The target was a putative 6-pyruvoyl tetrahydrobiopterin synthase from a viral metagenome.

Target sequence: MIIGRVFHFDAAHHLPKHPGWCKNLHGHTWKVTVEVSGYINTETRMVMDLKDLKALVKGLLDVYDHQCLNDFMSMPTCEFLTLILHDGLQYLLPSGVKMHSIQVQEGEGGYAREEHC

Starting antibody Fv, numbered sequentially along each chain: VH: DVQLQESGPSLVKPSQTLSLTCSVTGDDSTIPYLSWIRKFPGNRLEYMGYVLDGIGSGYNPSLKSRISITRDTSKNQYYLDLNSVTTEDTATYYCANLSRGYWGQGTLVTVSA VL: DIVLTQSPATLSVTPGNSVSLSCRASQSIEDSLHWYQQKSHESPRLLIKYASTRASGIPSRFRGRGRGTRFRLSINSVETEDFGMYFCQQSYDKRPTFGGGTKLEIK

Structure prediction before any mutation:
Amino acid sequence: MIIGRVFHFDAAHHLPKHPGWCKNLHGHTWKVTVEVSGYINTETRMVMDLKDLKALVKGLLDVYDHQCLNDFMSMPTCEFLTLILHDGLQYLLPSGVKMHSIQVQEGEGGYAREEHC
Amino acid sequence: DVQLQESGPSLVKPSQTLSLTCSVTGDDSTIPYLSWIRKFPGNRLEYMGYVLDGIGSGYNPSLKSRISITRDTSKNQYYLDLNSVTTEDTATYYCANLSRGYWGQGTLVTVSA
Amino acid sequence: DIVLTQSPATLSVTPGNSVSLSCRASQSIEDSLHWYQQKSHESPRLLIKYASTRASGIPSRFRGRGRGTRFRLSINSVETEDFGMYFCQQSYDKRPTFGGGTKLEIK
């Protein structure tokens, strides 16, 4: 069974090695779509409590919210942020729950997505 | 490609602190998270803990009073400190990203008087 | 902790023959089992992730299967480069655990 939530946070970044205007500091509202998988627990009838998933993901995203991403990583691309968030959630999920996918989107524009089969 | 390499002393005396460094090189150091694992004589592997860049760390409860895993962002290096070692801490120590399946070569640390 | 038990401890084989290695979990871990190869003086090498998916660059002679508590790694037509240690790892829990290993050696 797959369950998921959508999250938003605000952060600035720049891409120092980019040949265009993206090398200049600019901000986005980032959209993060998280999907996890597991069995439905027979007592709770849930894969995990969606409030618990919310708390885990927000705990991770709050580190970056209203920050400059370059203070945490040297080249904060959509792809690299996706990898960081994926690996972070992988370590934080409860037993029996695993990452299915994560997608990180810059505002209403481009996105990166990491999936597991 | 990303390369992981452990470094530090090969011999540590009992009651001292074992300190190891994991250096990450290659493709702009795209290892976001790092774990330490050790292999005892007899090939038993033990997960020691992790550090999440910018977020924090978590440790195996069997080690939690003795272990620290940290990162130096300016050097792209990760550190393992294990306090109050005994001869039972003799092992080959690895740094790894288990999500990606990347491991260092390992470094043998002997704890001996 | 989730205990992973590998068998046999040592497996002797003539190159060209096929082998199968076992990993058993003390509780269901669904498909959250991974296989590694480690040769002498080398880093562990990820072979199979999530029970059956080969990692990038792994030859098709390596095949994983299993779900729940019982898992197998098969090596069809063993080559001389395949000799070494094989261990399983679970990612079902936040704290990974590892099997005791199977040594694959030339007969």

All structures and binding outcomes here were computer predictions, not measurements.

## Variant 1: L:D31F + L:Y50I

This variant put hydrophobic side chains into CDR-L1 and CDR-L2 (L: marks the binder's light chain, H: its heavy chain, and unprefixed residues are the target's). The starting design had no reliable placement on the target, so the old residues had no assignable contacts.

Predicted binding was weaker, and the start remained the template, the best design so far. The variant's placement was also uncertain, leaving no contacts to explain the result.

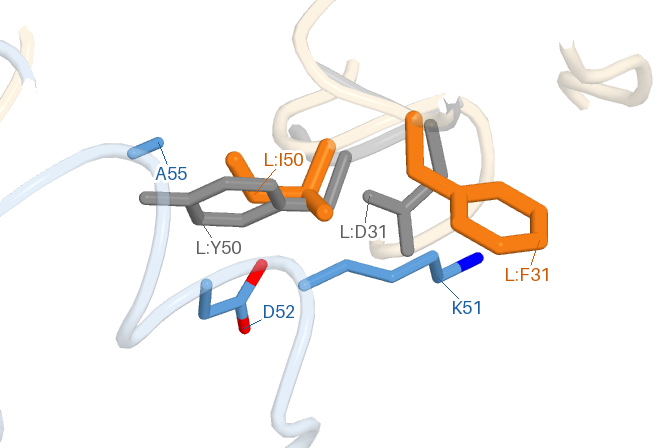
L:D31F + L:Y50I near target K51, D52 and A55, with the old binder laid onto the new pose, old side chains in gray, new ones in orange and target residues in blue. Only one of the repeated predictions is pictured each time, with dashes for its possible hydrogen bonds; the discussion ignores those that don't recur across predictions.

## Variant 2: L:D31Y + L:Y92Q

An aromatic ring was added in CDR-L1 and one was removed from CDR-L3. Neither old residue had a known partner.

The pair came out behind in the prediction and was dropped. Again, the model found no dependable pose from which to infer a reason.

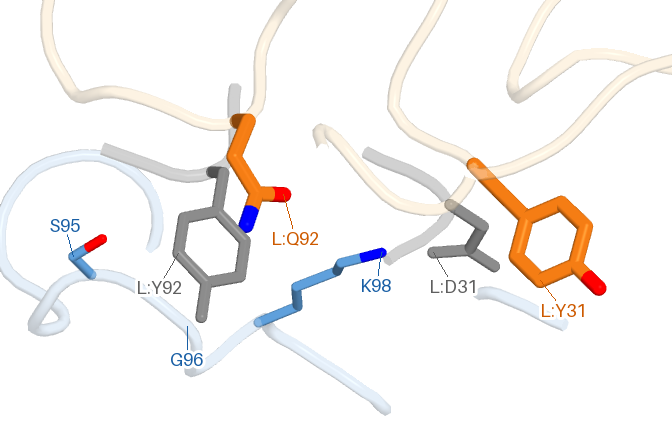
L:D31Y + L:Y92Q with target S95, G96 and K98.

## Variant 3: H:D53Y + L:E30N

Two acidic residues, in CDR-H2 and CDR-L1, were replaced by neutral ones. Their contacts in the template were likewise unknown.

Predicted binding was stronger, and this variant became the template. It had a defined pose, in which H:Y53 lay against F72 and I84 and hydrogen-bonded to the backbone of F72 and M73, while L:N30 rested on Y39. Tyrosine probably suited this hydrophobic patch better than aspartate, which is costly to strip of water, but neither change was tested alone.

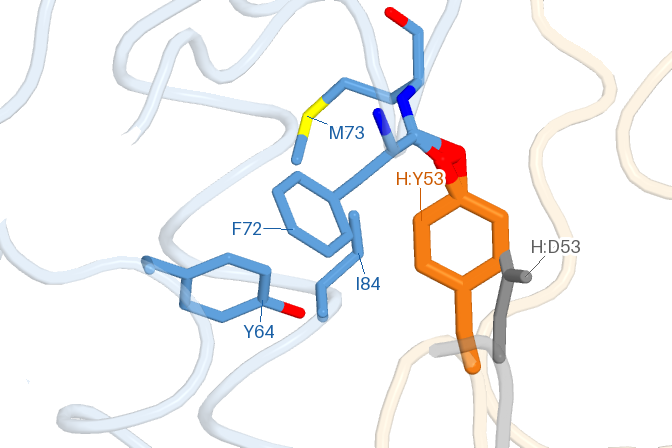
H:D53Y with target Y64, F72, M73 and I84.

## Variant 4: H:Y33S + L:D93Y

In CDR-H1, H:Y33 had leaned on the helix residues D87 and Y91. In CDR-L3, L:D93 had hydrogen-bonded to S95 in a target loop.

Together the changes were predicted to improve binding, and both were carried forward. H:S33 stayed against D87 and Y91 and now hydrogen-bonded to both, whereas L:Y93 simply touched S95. H:P32 gained contact with L83, and H:L52 with I84 and D87, although H:Y53 left F72. The small serine may have let the heavy chain settle closer to the helix, but this pair alone could not assign credit.

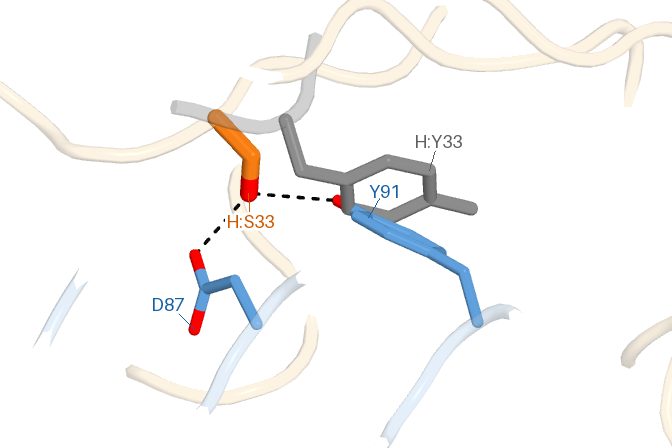
H:Y33S with target D87 and Y91.

## Variant 5: H:P32D

H:P32, in CDR-H1, had nestled against F80, L83, I84 and D87. A single change made it an aspartate.

Predicted binding was far weaker, so the proline stayed. H:D32 reached only I84, and neighboring H:S33 lost its hydrogen bonds to D87 and Y91. A negative charge probably fitted poorly beside hydrophobic residues and the acidic D87. Proline also restricts the backbone, and may have held the loop in shape.

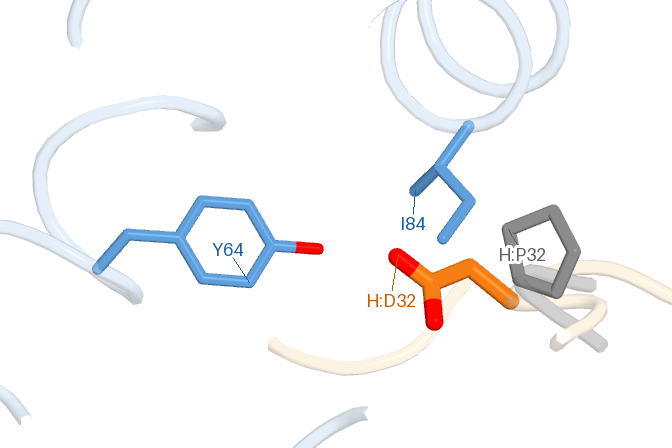
H:P32D near target Y64 and I84, with the old binder laid onto the new pose.

## Variant 6: H:P32L + L:Y50L

Leucines replaced both H:P32, on the helix, and L:Y50 of CDR-L2, which had lain against K98.

This variant fell far behind in the prediction and was discarded. H:L32 kept only I84, H:S33 lost its bond to Y91, and L:L50 touched C117 instead of K98. Leucine lost the same helix contacts as aspartate, suggesting that proline's shape mattered beyond its hydrophobicity. The light-chain change may have added to the cost.

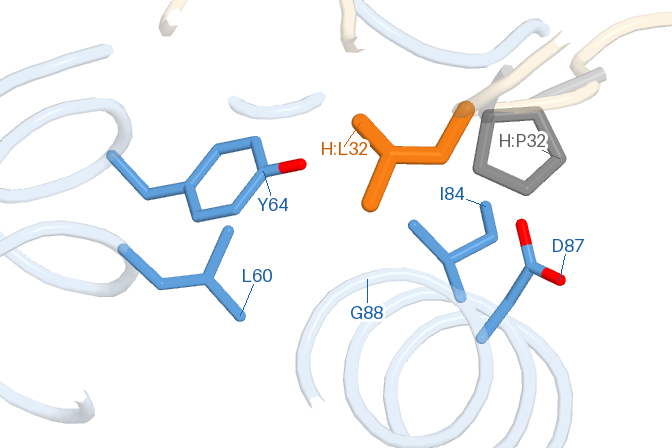
H:P32L near target L60, Y64, I84, D87 and G88, with the old binder laid onto the new pose.

## Variant 7: H:S29V + H:T30I

Two small polar residues in CDR-H1 became hydrophobic. H:S29 had had no consistent partner, and H:T30 had touched F80.

The changes were predicted to impair binding severely, and the template stood. Neither new side chain held a contact. H:S33 lost its bond to Y91, and H:L52 came away from I84 and D87. The damage thus appeared largely indirect, perhaps through a reshaped loop.

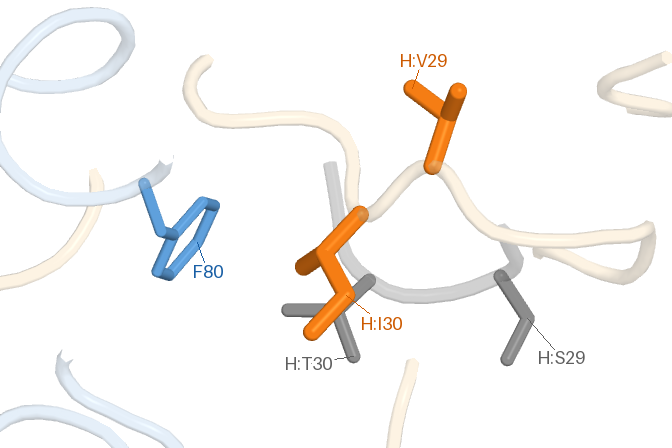
H:S29V + H:T30I with target F80.

## Variant 8: H:S33L + L:Y93D

Leucine replaced the serine that had hydrogen-bonded to D87 and Y91. L:Y93, which had touched S95, went back to aspartate.

Predicted binding was weaker, and neither change was kept. L:D93 regained its hydrogen bond to S95, but H:L33 merely touched Y91, and H:S35 lost its own bond to that residue. Leucine cannot hydrogen-bond through its side chain and, like the original tyrosine, may have been too bulky here.

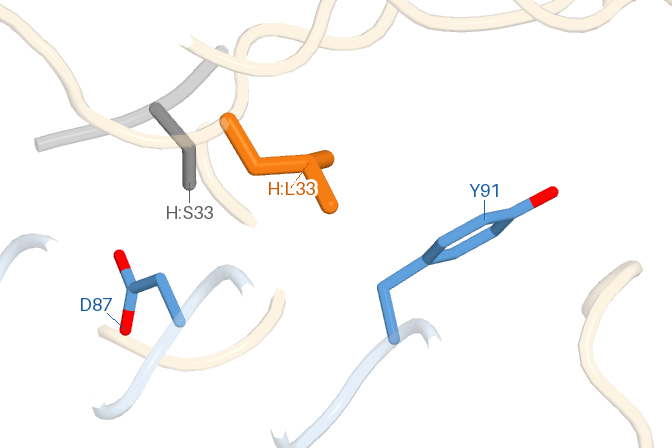
H:S33L with target D87 and Y91.

## Variant 9: H:L34V + H:N97S

Both changes shortened a side chain. H:L34 in CDR-H1 had only grazed Y91, while H:N97 in CDR-H3 had hydrogen-bonded to D87.

Predicted binding was essentially unchanged, and the template was retained. Neither new residue kept a regular contact. H:R100 also lost its salt bridge to D87, and L:Y50 left K98, but H:S99 gained a hydrogen bond to D87. That aspartate seemed able to trade partners within CDR-H3 at little cost.

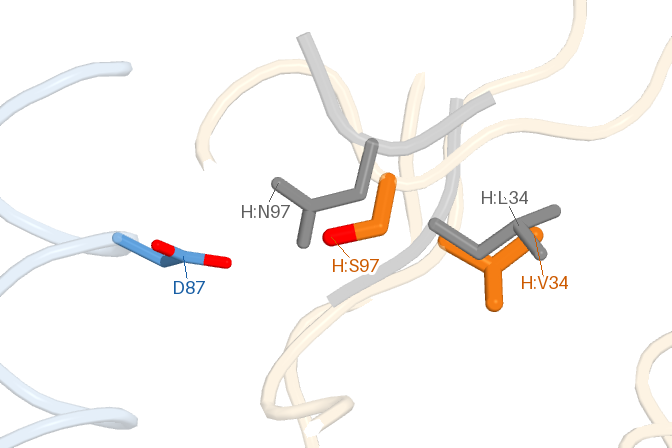
H:L34V + H:N97S with target D87.

## Variant 10: H:R100H + L:S32P

H:R100 in CDR-H3 had formed salt bridges with D87 and E114. L:S32 in CDR-L1 had just brushed K98.

The prediction placed this pair behind the template, so it was set aside. H:H100 made only slight contact with L83, and L:P32 still skimmed K98. Histidine is shorter than arginine and mostly uncharged, which would explain the missing salt bridges. However, L:Y50 also left K98, and the proline could have shared the blame.

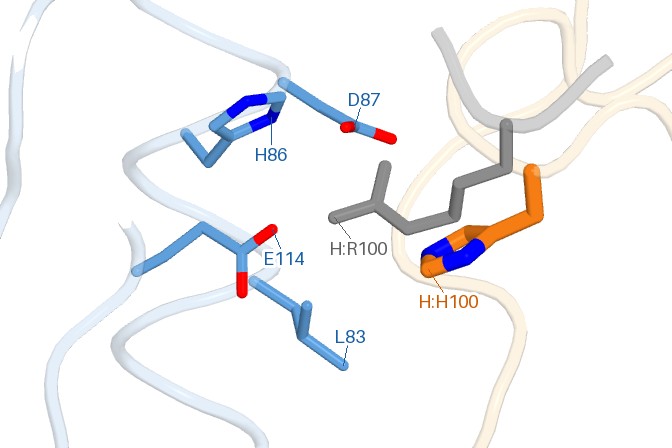
H:R100H with target L83, H86, D87 and E114.

## Variant 11: H:S35F

H:S35, at the end of CDR-H1, had hydrogen-bonded to Y91. It alone was changed, to phenylalanine.

Predicted binding was much weaker, and the serine was kept. H:F35 did touch Y91, but the hydrogen bond was gone, and Y91 also lost its bond to H:S33 and its contact with H:Y50. The large ring probably crowded a site that had accommodated the target's tyrosine.

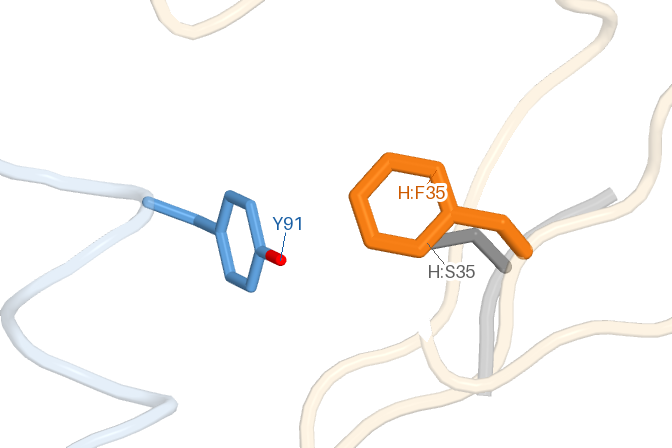
H:S35F with target Y91.

## Variant 12: H:P32I + H:Y53L

Branched aliphatic residues replaced H:P32, which had covered F80, L83, I84 and D87, and H:Y53, which by now lay against M73, F80 and I84.

The changes were predicted to impair binding and were not adopted. The pose shifted, leaving H:I32 on I84 and G88 and H:L53 only faintly touching V63 and F72. The two effects could not be separated, but the result again suggested that hydrophobicity could not substitute for shape.

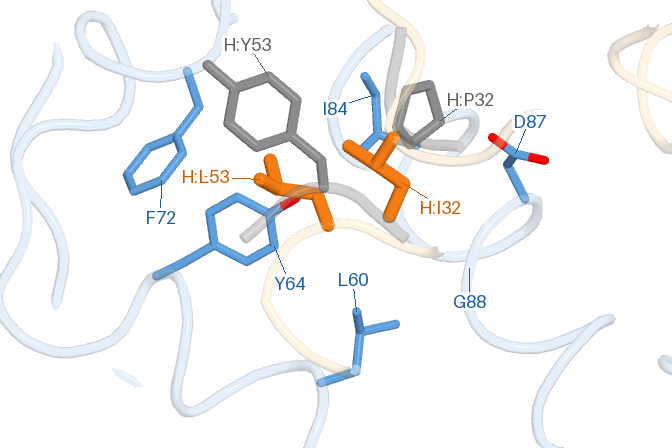
H:P32I + H:Y53L near target L60, Y64, F72, I84, D87 and G88, with the old binder laid onto the new pose.

## Variant 13: H:Y50H + L:Y92H

Two tyrosines became histidines. H:Y50 in CDR-H2 had rested on Y91. L:Y92 in CDR-L3 had lain against G96, sharing a backbone-to-backbone hydrogen bond with it.

This variant came out far behind in the prediction, and both tyrosines stayed. The model could no longer place the binder reliably. Smaller, more polar rings may have weakened both contact sites, though no pose remained to support that explanation.

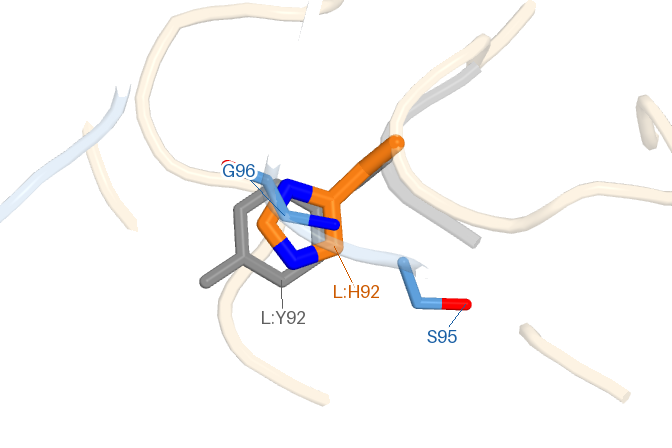
L:Y92H with target S95 and G96.

## Variant 14: H:R100Y + L:D31Q

Two charges were removed. H:R100 had paired with D87 and E114, and L:D31 had formed a salt bridge with K98.

Predicted binding was far weaker, leaving the template in place. H:Y100 lay against L83, L:Q31 had no lasting partner, and the backbone hydrogen bonds from CDR-L3 to S95 and G96 disappeared. Losing complementary charges on both chains probably outweighed the new hydrophobic contact, although each change's share was unknown.

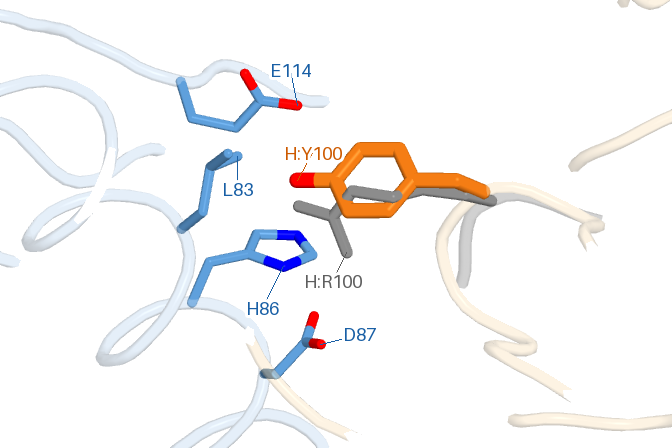
H:R100Y with target L83, H86, D87 and E114.

## Variant 15: L:Y93D

L:Y93, which had touched S95, was returned to aspartate with H:S33 left in place.

Predicted binding was stronger, and the change was kept. L:D93 hydrogen-bonded to S95, L:Y92 regained contact with it, and L:K94 gained contact with L92 while losing its backbone bond to S95. H:S99 also bonded to D87. A short hydrogen-bond acceptor seemed to suit this loop better than a large ring. The result also pointed to H:Y33S as the source of the predicted gain in variant 4, and to H:S33L as the source of the loss in variant 8.

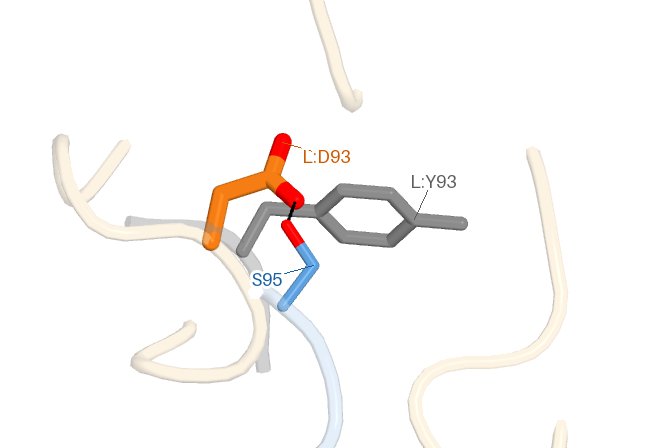
L:Y93D with target S95.

## What the predictions favored

Variant 15 was the best design overall, differing from the start by H:Y33S + H:D53Y + L:E30N. Its predicted binding was far stronger than the start's, with moderate confidence in the modelled interface.

Final design: VH: DVQLQESGPSLVKPSQTLSLTCSVTGDDSTIPSLSWIRKFPGNRLEYMGYVLYGIGSGYNPSLKSRISITRDTSKNQYYLDLNSVTTEDTATYYCANLSRGYWGQGTLVTVSA VL: DIVLTQSPATLSVTPGNSVSLSCRASQSINDSLHWYQQKSHESPRLLIKYASTRASGIPSRFRGRGRGTRFRLSINSVETEDFGMYFCQQSYDKRPTFGGGTKLEIK

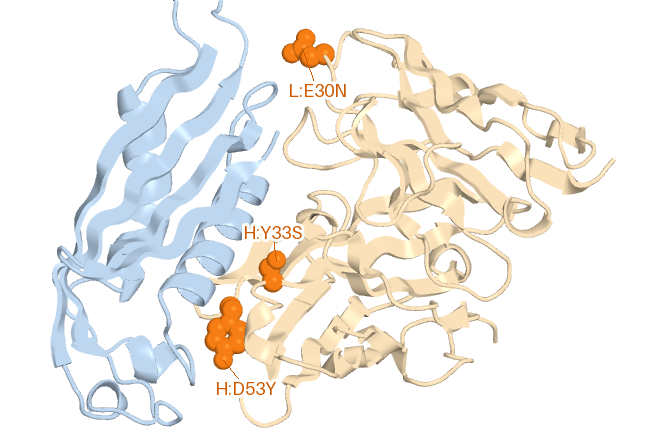
The final complex, with the target in pale blue, the binder in pale orange and side chains that differ from the start as orange spheres.

The predictions favored a close fit to the target helix bearing L83, I84, D87 and Y91. That meant proline at H:32 and small hydrogen-bonding serines at H:33 and H:35, the positions best supported by direct comparisons. CDR-H2 supplied hydrophobic cover: H:Y50 on Y91, H:L52 on I84, H:Y53 on M73 and F80, and the untested H:I55 on L60, V63 and Y64.

Around this core, the favored design matched charges, with H:R100 facing D87 and E114 and L:D31 facing K98, though both were changed only in pairs. D87 accepted varying hydrogen-bond partners from CDR-H3. The S95–G96 loop was served by L:Y92 and preferred aspartate to tyrosine at L:93.

The predictions argued against replacing H:P32, adding bulk at H:33 or H:35, making H:29 and H:30 hydrophobic together, or giving up the interface tyrosines and paired charges.